The acyl-coenzyme A thioesterase PaaI poses a mixed chemical problem at this site. Its strands expose hydrophobic side chains among polar and charged ones, beside a loop bearing arginine and lysine. A helical minibinder has to cover this surface while compensating for the water it strips from polar groups. All structures and binding outcomes here are computed predictions, not measurements.

Target sequence: MKKIEIIKEKFREDLFAQKLGVILDELNENTVKMHMKLKSDLNNFYGRPHGGAIYGLADAAFSVLGNNKNNVSVALDCHITYHSSPDPEQILYVDGEIINQTRKIGTYLFTLYTKKKDKKKKVATMMSTLYRTGKPINSNFETQ

Starting binder: HVNLERMTIRELLRLLVRTDARYDAVADADGEDSPEARRLGQRERDIARQKSRQLAATGLPLEARAKYIQKYAREIKAQ

Modelled complex:
Amino acid sequence: MKKIEIIKEKFREDLFAQKLGVILDELNENTVKMHMKLKSDLNNFYGRPHGGAIYGLADAAFSVLGNNKNNVSVALDCHITYHSSPDPEQILYVDGEIINQTRKIGTYLFTLYTKKKDKKKKVATMMSTLYRTGKPINSNFETQ
Amino acid sequence: HVNLERMTIRELLRLLVRTDARYDAVADADGEDSPEARRLGQRERDIARQKSRQLAATGLPLEARAKYIQKYAREIKAQ
């Protein structure tokens, strides 16, 4: 089974992404695309889409893109910048890409946006750093 | 005893590449759980954290930070 198909199967087990309604649209070796509807039950107490839900979409993309090999990985940091507030019930998209990747360290950029009449409006950007432990995902579970 | 706080982003990226190459050699020879491999892995984490701090200190938009990383990574790889 290709690594991409393994990652897609693993993503179906992401219960938090399921609660958010995250949909995986595209996954390549170096890129990922996802979307989610900003359902009103994800609003903050001002009646606007919660910044935590917006981060949750970016994090889902990061988890899929960052784990492109059978390797236990740990997030070192995520830096998100919020550029604009989207409206409730809009579709939020994320495009993610690998910026640089060594054996141990990966750096990724995610751009989150809404669309109106084919015009993109940037909602947030996130840069993240991943540490790859070098252990296979199932090495600590071989006795299971 | 290298002071990472005094290094530029380019210097940190170069040090990361060198440290990763050293990790590869040690891990292949002695195993990923060897004391030296563990030390080199911790060093890579420290370098990466300092790089992130230096990038944040620029105040640049994240897309601009990404472009600088890509540029330096290309230059380092070409050497």

Step 1 makes L62I and K67Y, and the design is predicted to bind more tightly than the start. In helix 3, Ile62 keeps leucine's contacts with target Thr125, Met126 and Met127 but trades His79 for Ile80. Position 67 has no lasting contact either way, so a better fit at 62 is plausible, though not isolated. Both mutations carry forward.

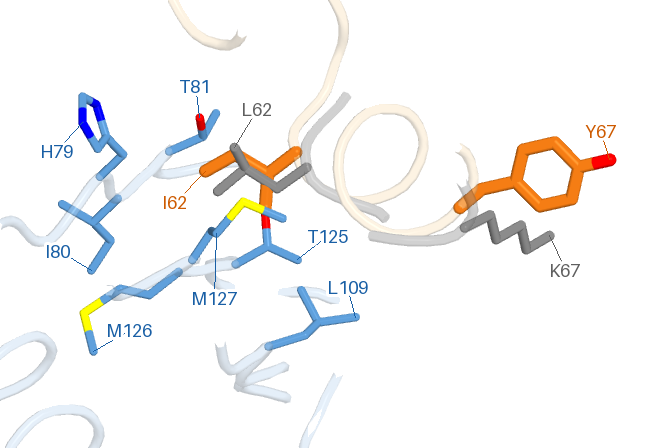
L62I and K67Y, with old side chains gray, new ones orange, and target residues including Ile80 and Met127 blue. Here and below, any dashes link polar atoms that lie close in one sampled model; only those that persist from model to model count as bonds in the text.

Step 2, Y23F with E44R, is expected to give a much weaker binder than the best design so far. Binder Tyr23 and Glu44 both lie against target Lys104, and Glu44 hydrogen-bonds to Thr102. The variant cannot be placed reliably, so repulsion between Arg44 and this basic loop is only an inference. Neither mutation is kept.

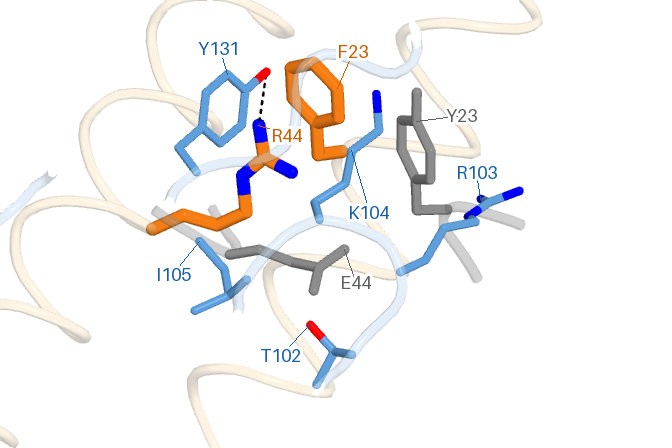
Y23F and E44R with target Thr102, Arg103 and Lys104.

Step 3 tries E44Q and R49Y, and predicted binding weakens. In helix 2, Gln44 touches target Lys104 and Ile105 but loses the charge and the Thr102 hydrogen bond. Tyr49 gives up arginine's glancing contact with target Leu76. Removing an acid beside a lysine may contribute, and the pair is dropped.

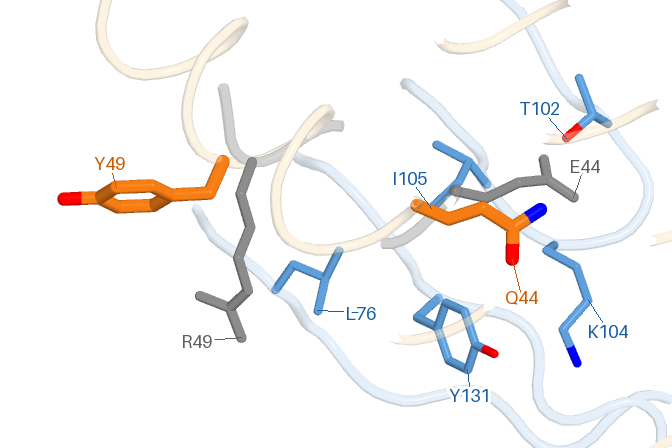
E44Q and R49Y with target Leu76, Thr102 and Lys104.

With I62L and Q70E, step 4 is predicted to bind more weakly. Leu62 returns from target Ile80 to His79. Glu70 still touches target Ile99 but puts a negative charge near Glu97. Either the packing change or repulsion could be responsible, and both mutations are discarded.

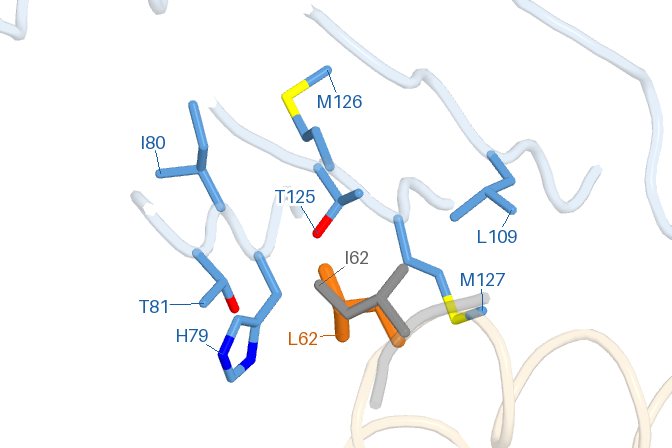
I62L with target His79, Ile80 and Met127.

Step 5 introduces G41A and R45V, giving an expected stronger binder. Val45 covers target Leu76 and Tyr131 as arginine does, while Ala41, like glycine, only grazes Lys104 and Tyr131. The contacts do not explain the gain, though alanine may steady helix 2 and valine removes a positive charge near the basic loop. Both join the best design so far.

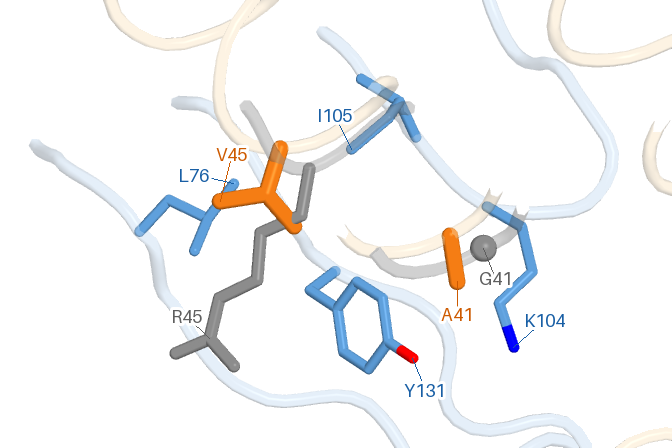
G41A and R45V with target Leu76, Lys104 and Tyr131.

Step 6, L16F with S52N, leaves predicted binding about the same. In helix 1, Phe16 adds target Thr102 to its Ile105 contact, while Asn52 preserves serine's hydrogen bonds to target Asp77 and Thr129. Binder Asp20 loses its bonds to the loop backbone, perhaps offsetting the added packing. Neither mutation is adopted.

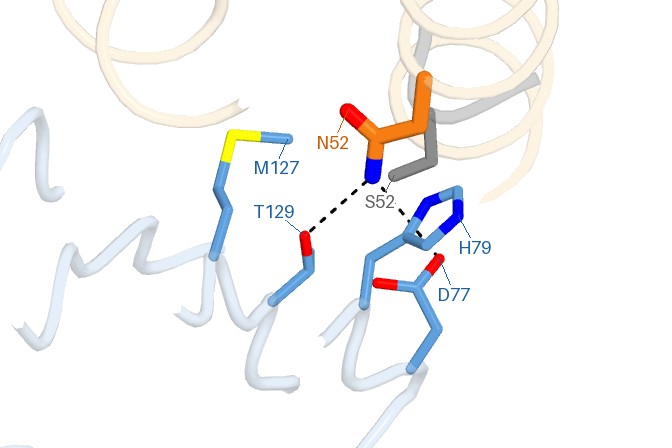
S52N with target Asp77 and Thr129.

Step 7 pairs D24N with S52N and is predicted to bind more weakly. Asn52 again keeps its hydrogen bonds, but Asn24 turns a salt bridge with target Arg103 into a hydrogen bond, and binder Asp20 releases the Lys104 backbone. A looser hold on the loop may contribute. The pair is set aside.

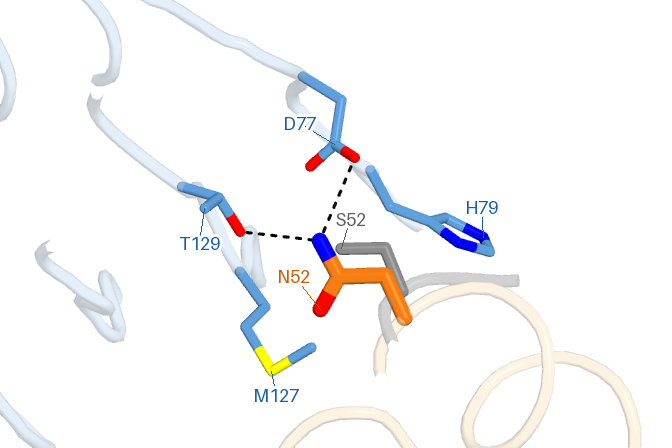
S52N with target Asp77, His79 and Thr129.

In step 8, L16F and Q50E are expected to make little difference to binding. Position 50 has no stable partner before or after. Phe16 again reaches target Thr102 while binder Asp20 loses its backbone bonds, which suggests that the ring gains contact at its neighbor's expense. The best design so far stands.

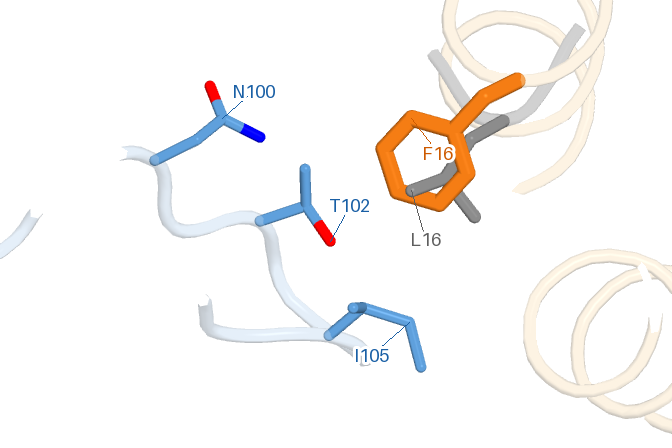
L16F with target Asn100, Thr102 and Ile105.

Step 9 makes Y23F and A48T, and a weaker binder is expected. Phe23 retains tyrosine's contacts with target Arg103 and Lys104. Thr48 touches target Thr129 as well as Ile105, while binder Ser52 loses its Thr129 bond and Leu16 leaves Ile105. The branched threonine may crowd this spot. Neither is retained.

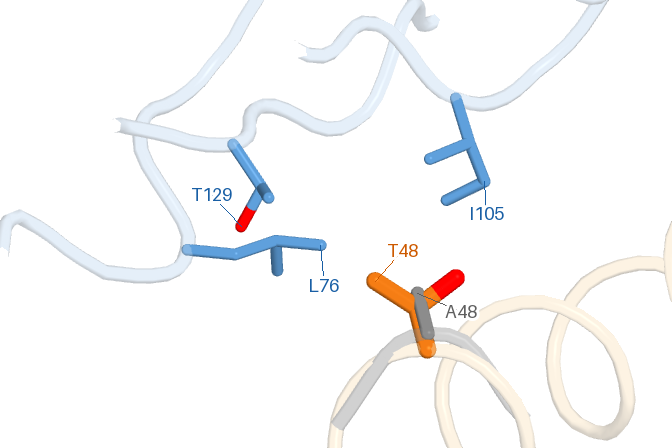
A48T with target Leu76, Ile105 and Thr129.

A41F and I69W, in step 10, are predicted to weaken binding. Phe41 now presses against target Lys104 and Tyr131, and Trp69 extends from Ile99 to Thr107. However, binder Val45 loses Tyr131 and Arg65 loses Met127, so the rings may displace existing packing. Both are dropped.

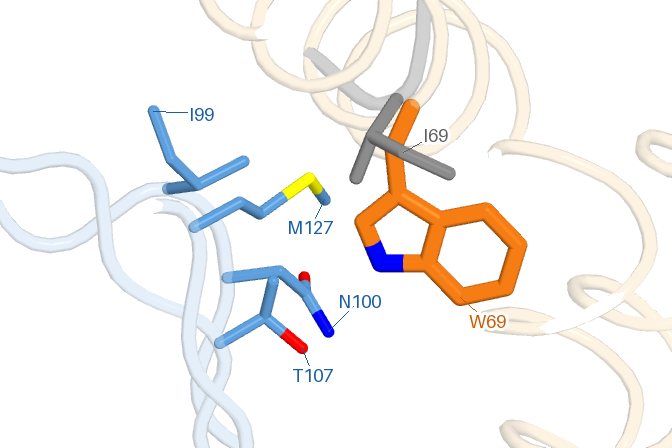
I69W with target Ile99, Thr107 and Met127.

Step 11, A41G with E63R, is predicted to bind more weakly. Binder Glu63 forms a salt bridge with target Lys122, whereas Arg63 sets like charges together, which a new hydrogen bond to Thr111 may not repay. Gly41 also loses a faint contact with target Tyr131 and could loosen its helix. Neither carries forward.

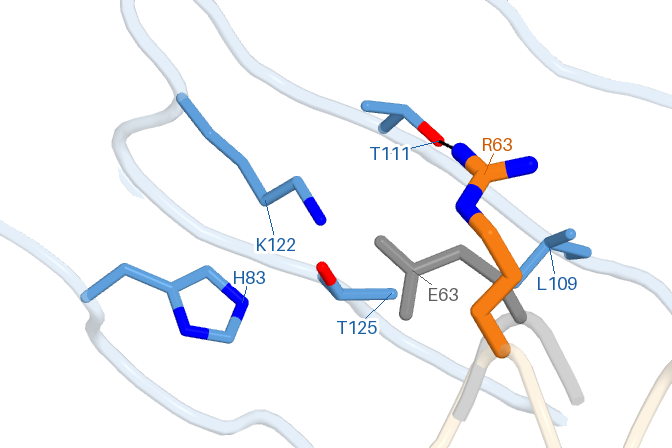
E63R with target Thr111, Lys122 and Thr125.

Step 12 tries E44M and Y67R, yielding an expected weaker binder. Met44 still lies on target Lys104, but without a complementary charge. Arg67 gains a salt bridge to target Glu97, yet binder Asp20 loses part of its hold on the loop and Ile62 leaves Ile80. These losses may outweigh the new bridge, and the pair is discarded.

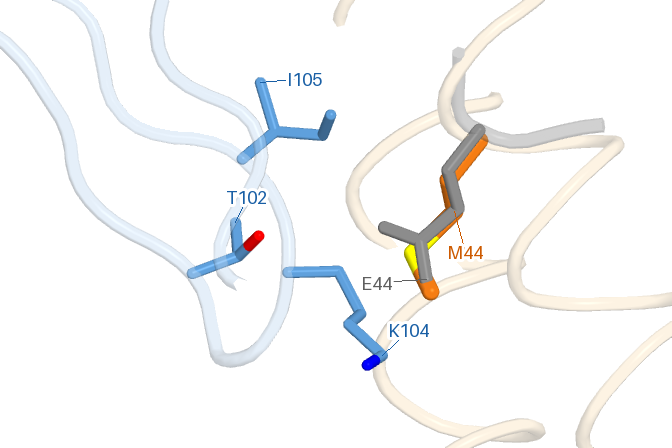
E44M with target Thr102, Lys104 and Ile105.

With L13M and L55Y, step 13 is predicted to bind about as tightly as the best design so far. The leucines only brush target Asn100 and Met127, respectively, and their replacements find no steady partner. Both positions appear peripheral, and the leucines stay.

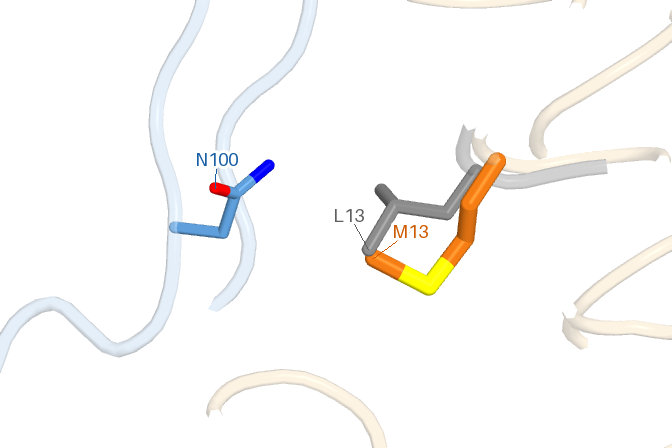
L13M with target Asn100.

Step 14 combines S52L and I62D and is predicted to bind far more weakly. Leu52 rests against target Asp77 but cannot make serine's hydrogen bonds to it or to Thr129. Asp62 bonds to target Thr125 but loses Ile80 and brings a charge against Met127. Each probably mismatches the polarity of its surroundings, and neither is kept.

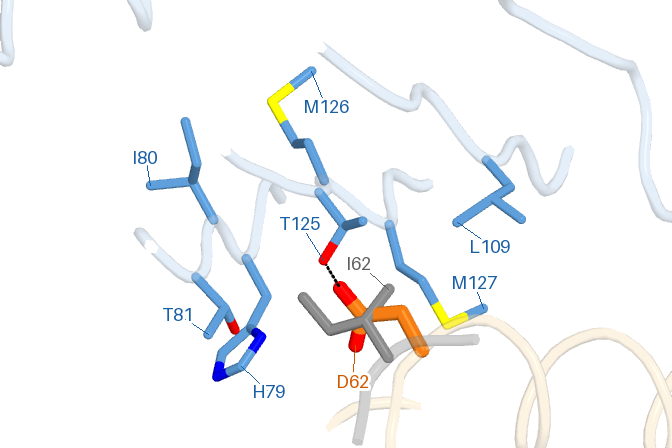
I62D with target Ile80, Thr125 and Met127.

Step 15, Y23S with D24N, leaves expected binding essentially unchanged. Ser23 gives up most of the ring's contact with the loop. Asn24 loses the salt bridge but hydrogen-bonds to both target Arg103 and Lys104, which may compensate. The cost in step 7 therefore cannot simply be assigned to this charge. The pair is not adopted.

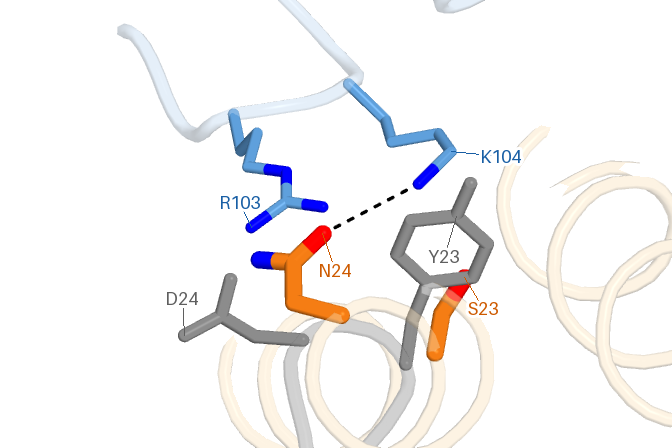
Y23S and D24N with target Arg103 and Lys104.

Step 16 makes E44R and K51L, and a much weaker binder is expected. Beforehand, binder Glu44 lies against target Lys104 and Lys51 skims Thr107; afterward, no reliable binding arrangement emerges. Both Arg44 variants behave this way, pointing to repulsion by the loop, although neither tests it alone. Both mutations are dropped.

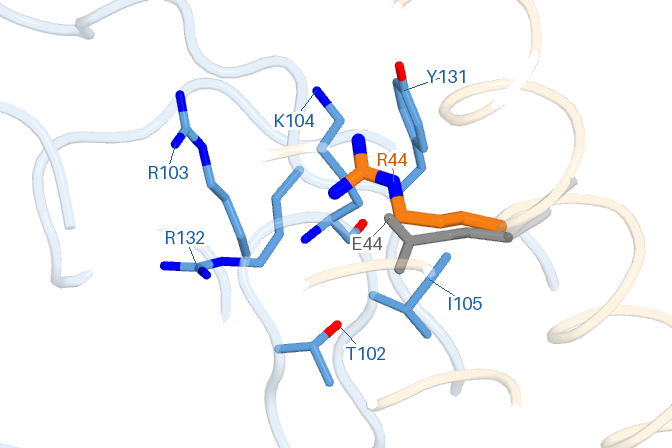
E44R, laid onto the earlier design's pose, with target Arg103, Lys104 and Arg132.

E32D and A66G, in step 17, sharply weaken predicted binding. In a binder loop, Asp32 preserves the salt bridge to target Arg103. Gly66 lacks the methyl group that sits on target Ile99 and Leu109, and may destabilize helix 3, making it the likelier cause. Neither is retained.

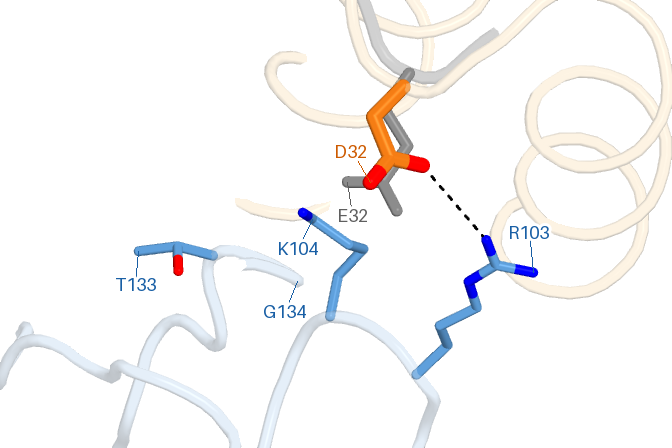
E32D with target Arg103 and Gly134.

Step 18, D20Q with A66L, is predicted to bind far more weakly. Gln20 still touches target Thr102 but loses aspartate's hydrogen bonds to it and to the Arg103 and Lys104 backbone. Leu66 keeps target Ile99 but loses Leu109, and binder Glu63 and Arg65 also lose packing, as if the larger residue lifts helix 3. Either mutation could be costly, and both are discarded.

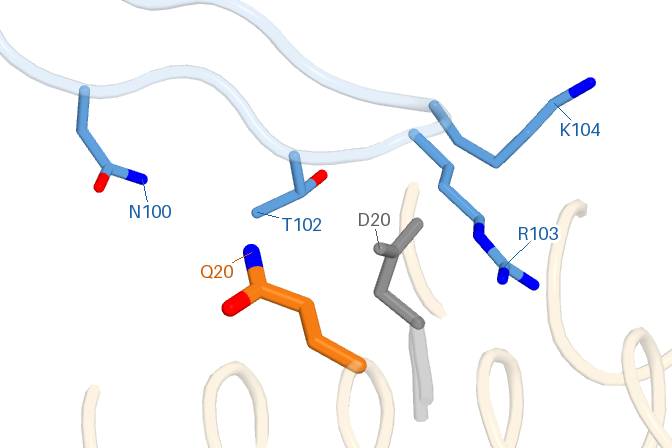
D20Q with target Thr102, Arg103 and Lys104.

The best design overall comes from step 5 and carries G41A, R45V, L62I and K67Y. It is predicted to bind far more tightly than the start, with a confidently modelled interface.

Final binder: HVNLERMTIRELLRLLVRTDARYDAVADADGEDSPEARRLAQREVDIARQKSRQLAATGLPIEARAYYIQKYAREIKAQ

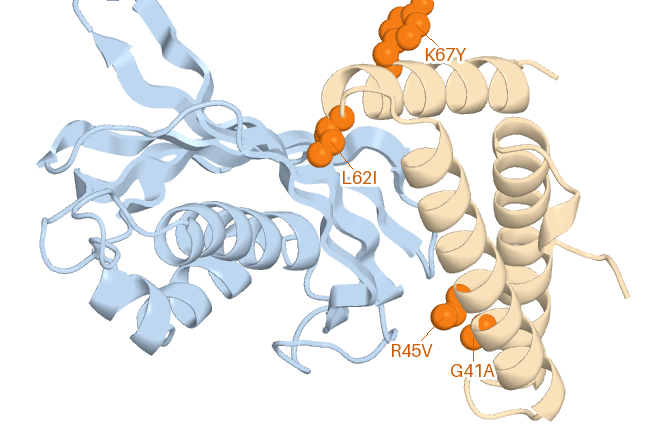
The final complex, with the target pale blue, the binder pale orange and side chains that differ from the start as orange spheres.

On the target's strands, the predictions favor compact hydrophobic side chains: binder Ile62 on Ile80 and Met127, Val45 on Leu76 and Tyr131, Ala48 on Ile105, and Ala66 on Ile99 and Leu109. They also favor a small hydrogen-bonding residue at binder position 52 for target Asp77 and Thr129, and an acid at 63 for Lys122. At the target's Arg103 and Lys104, they favor an acidic binder face, with Asp20 bonding to the backbone, Glu44 beside the lysine, and Asp24, Asp28 and Glu32 around the arginine, though position 24 can accept asparagine in some settings.

Because the mutations come in pairs, individual costs remain inferences. With that limit, the predictions argue against positive charge at binder positions 44 and 63, negative charge at 62 and 70, added bulk at 41, 48 and 69, and either shrinking or enlarging Ala66. New contacts appear to help little when they displace existing ones.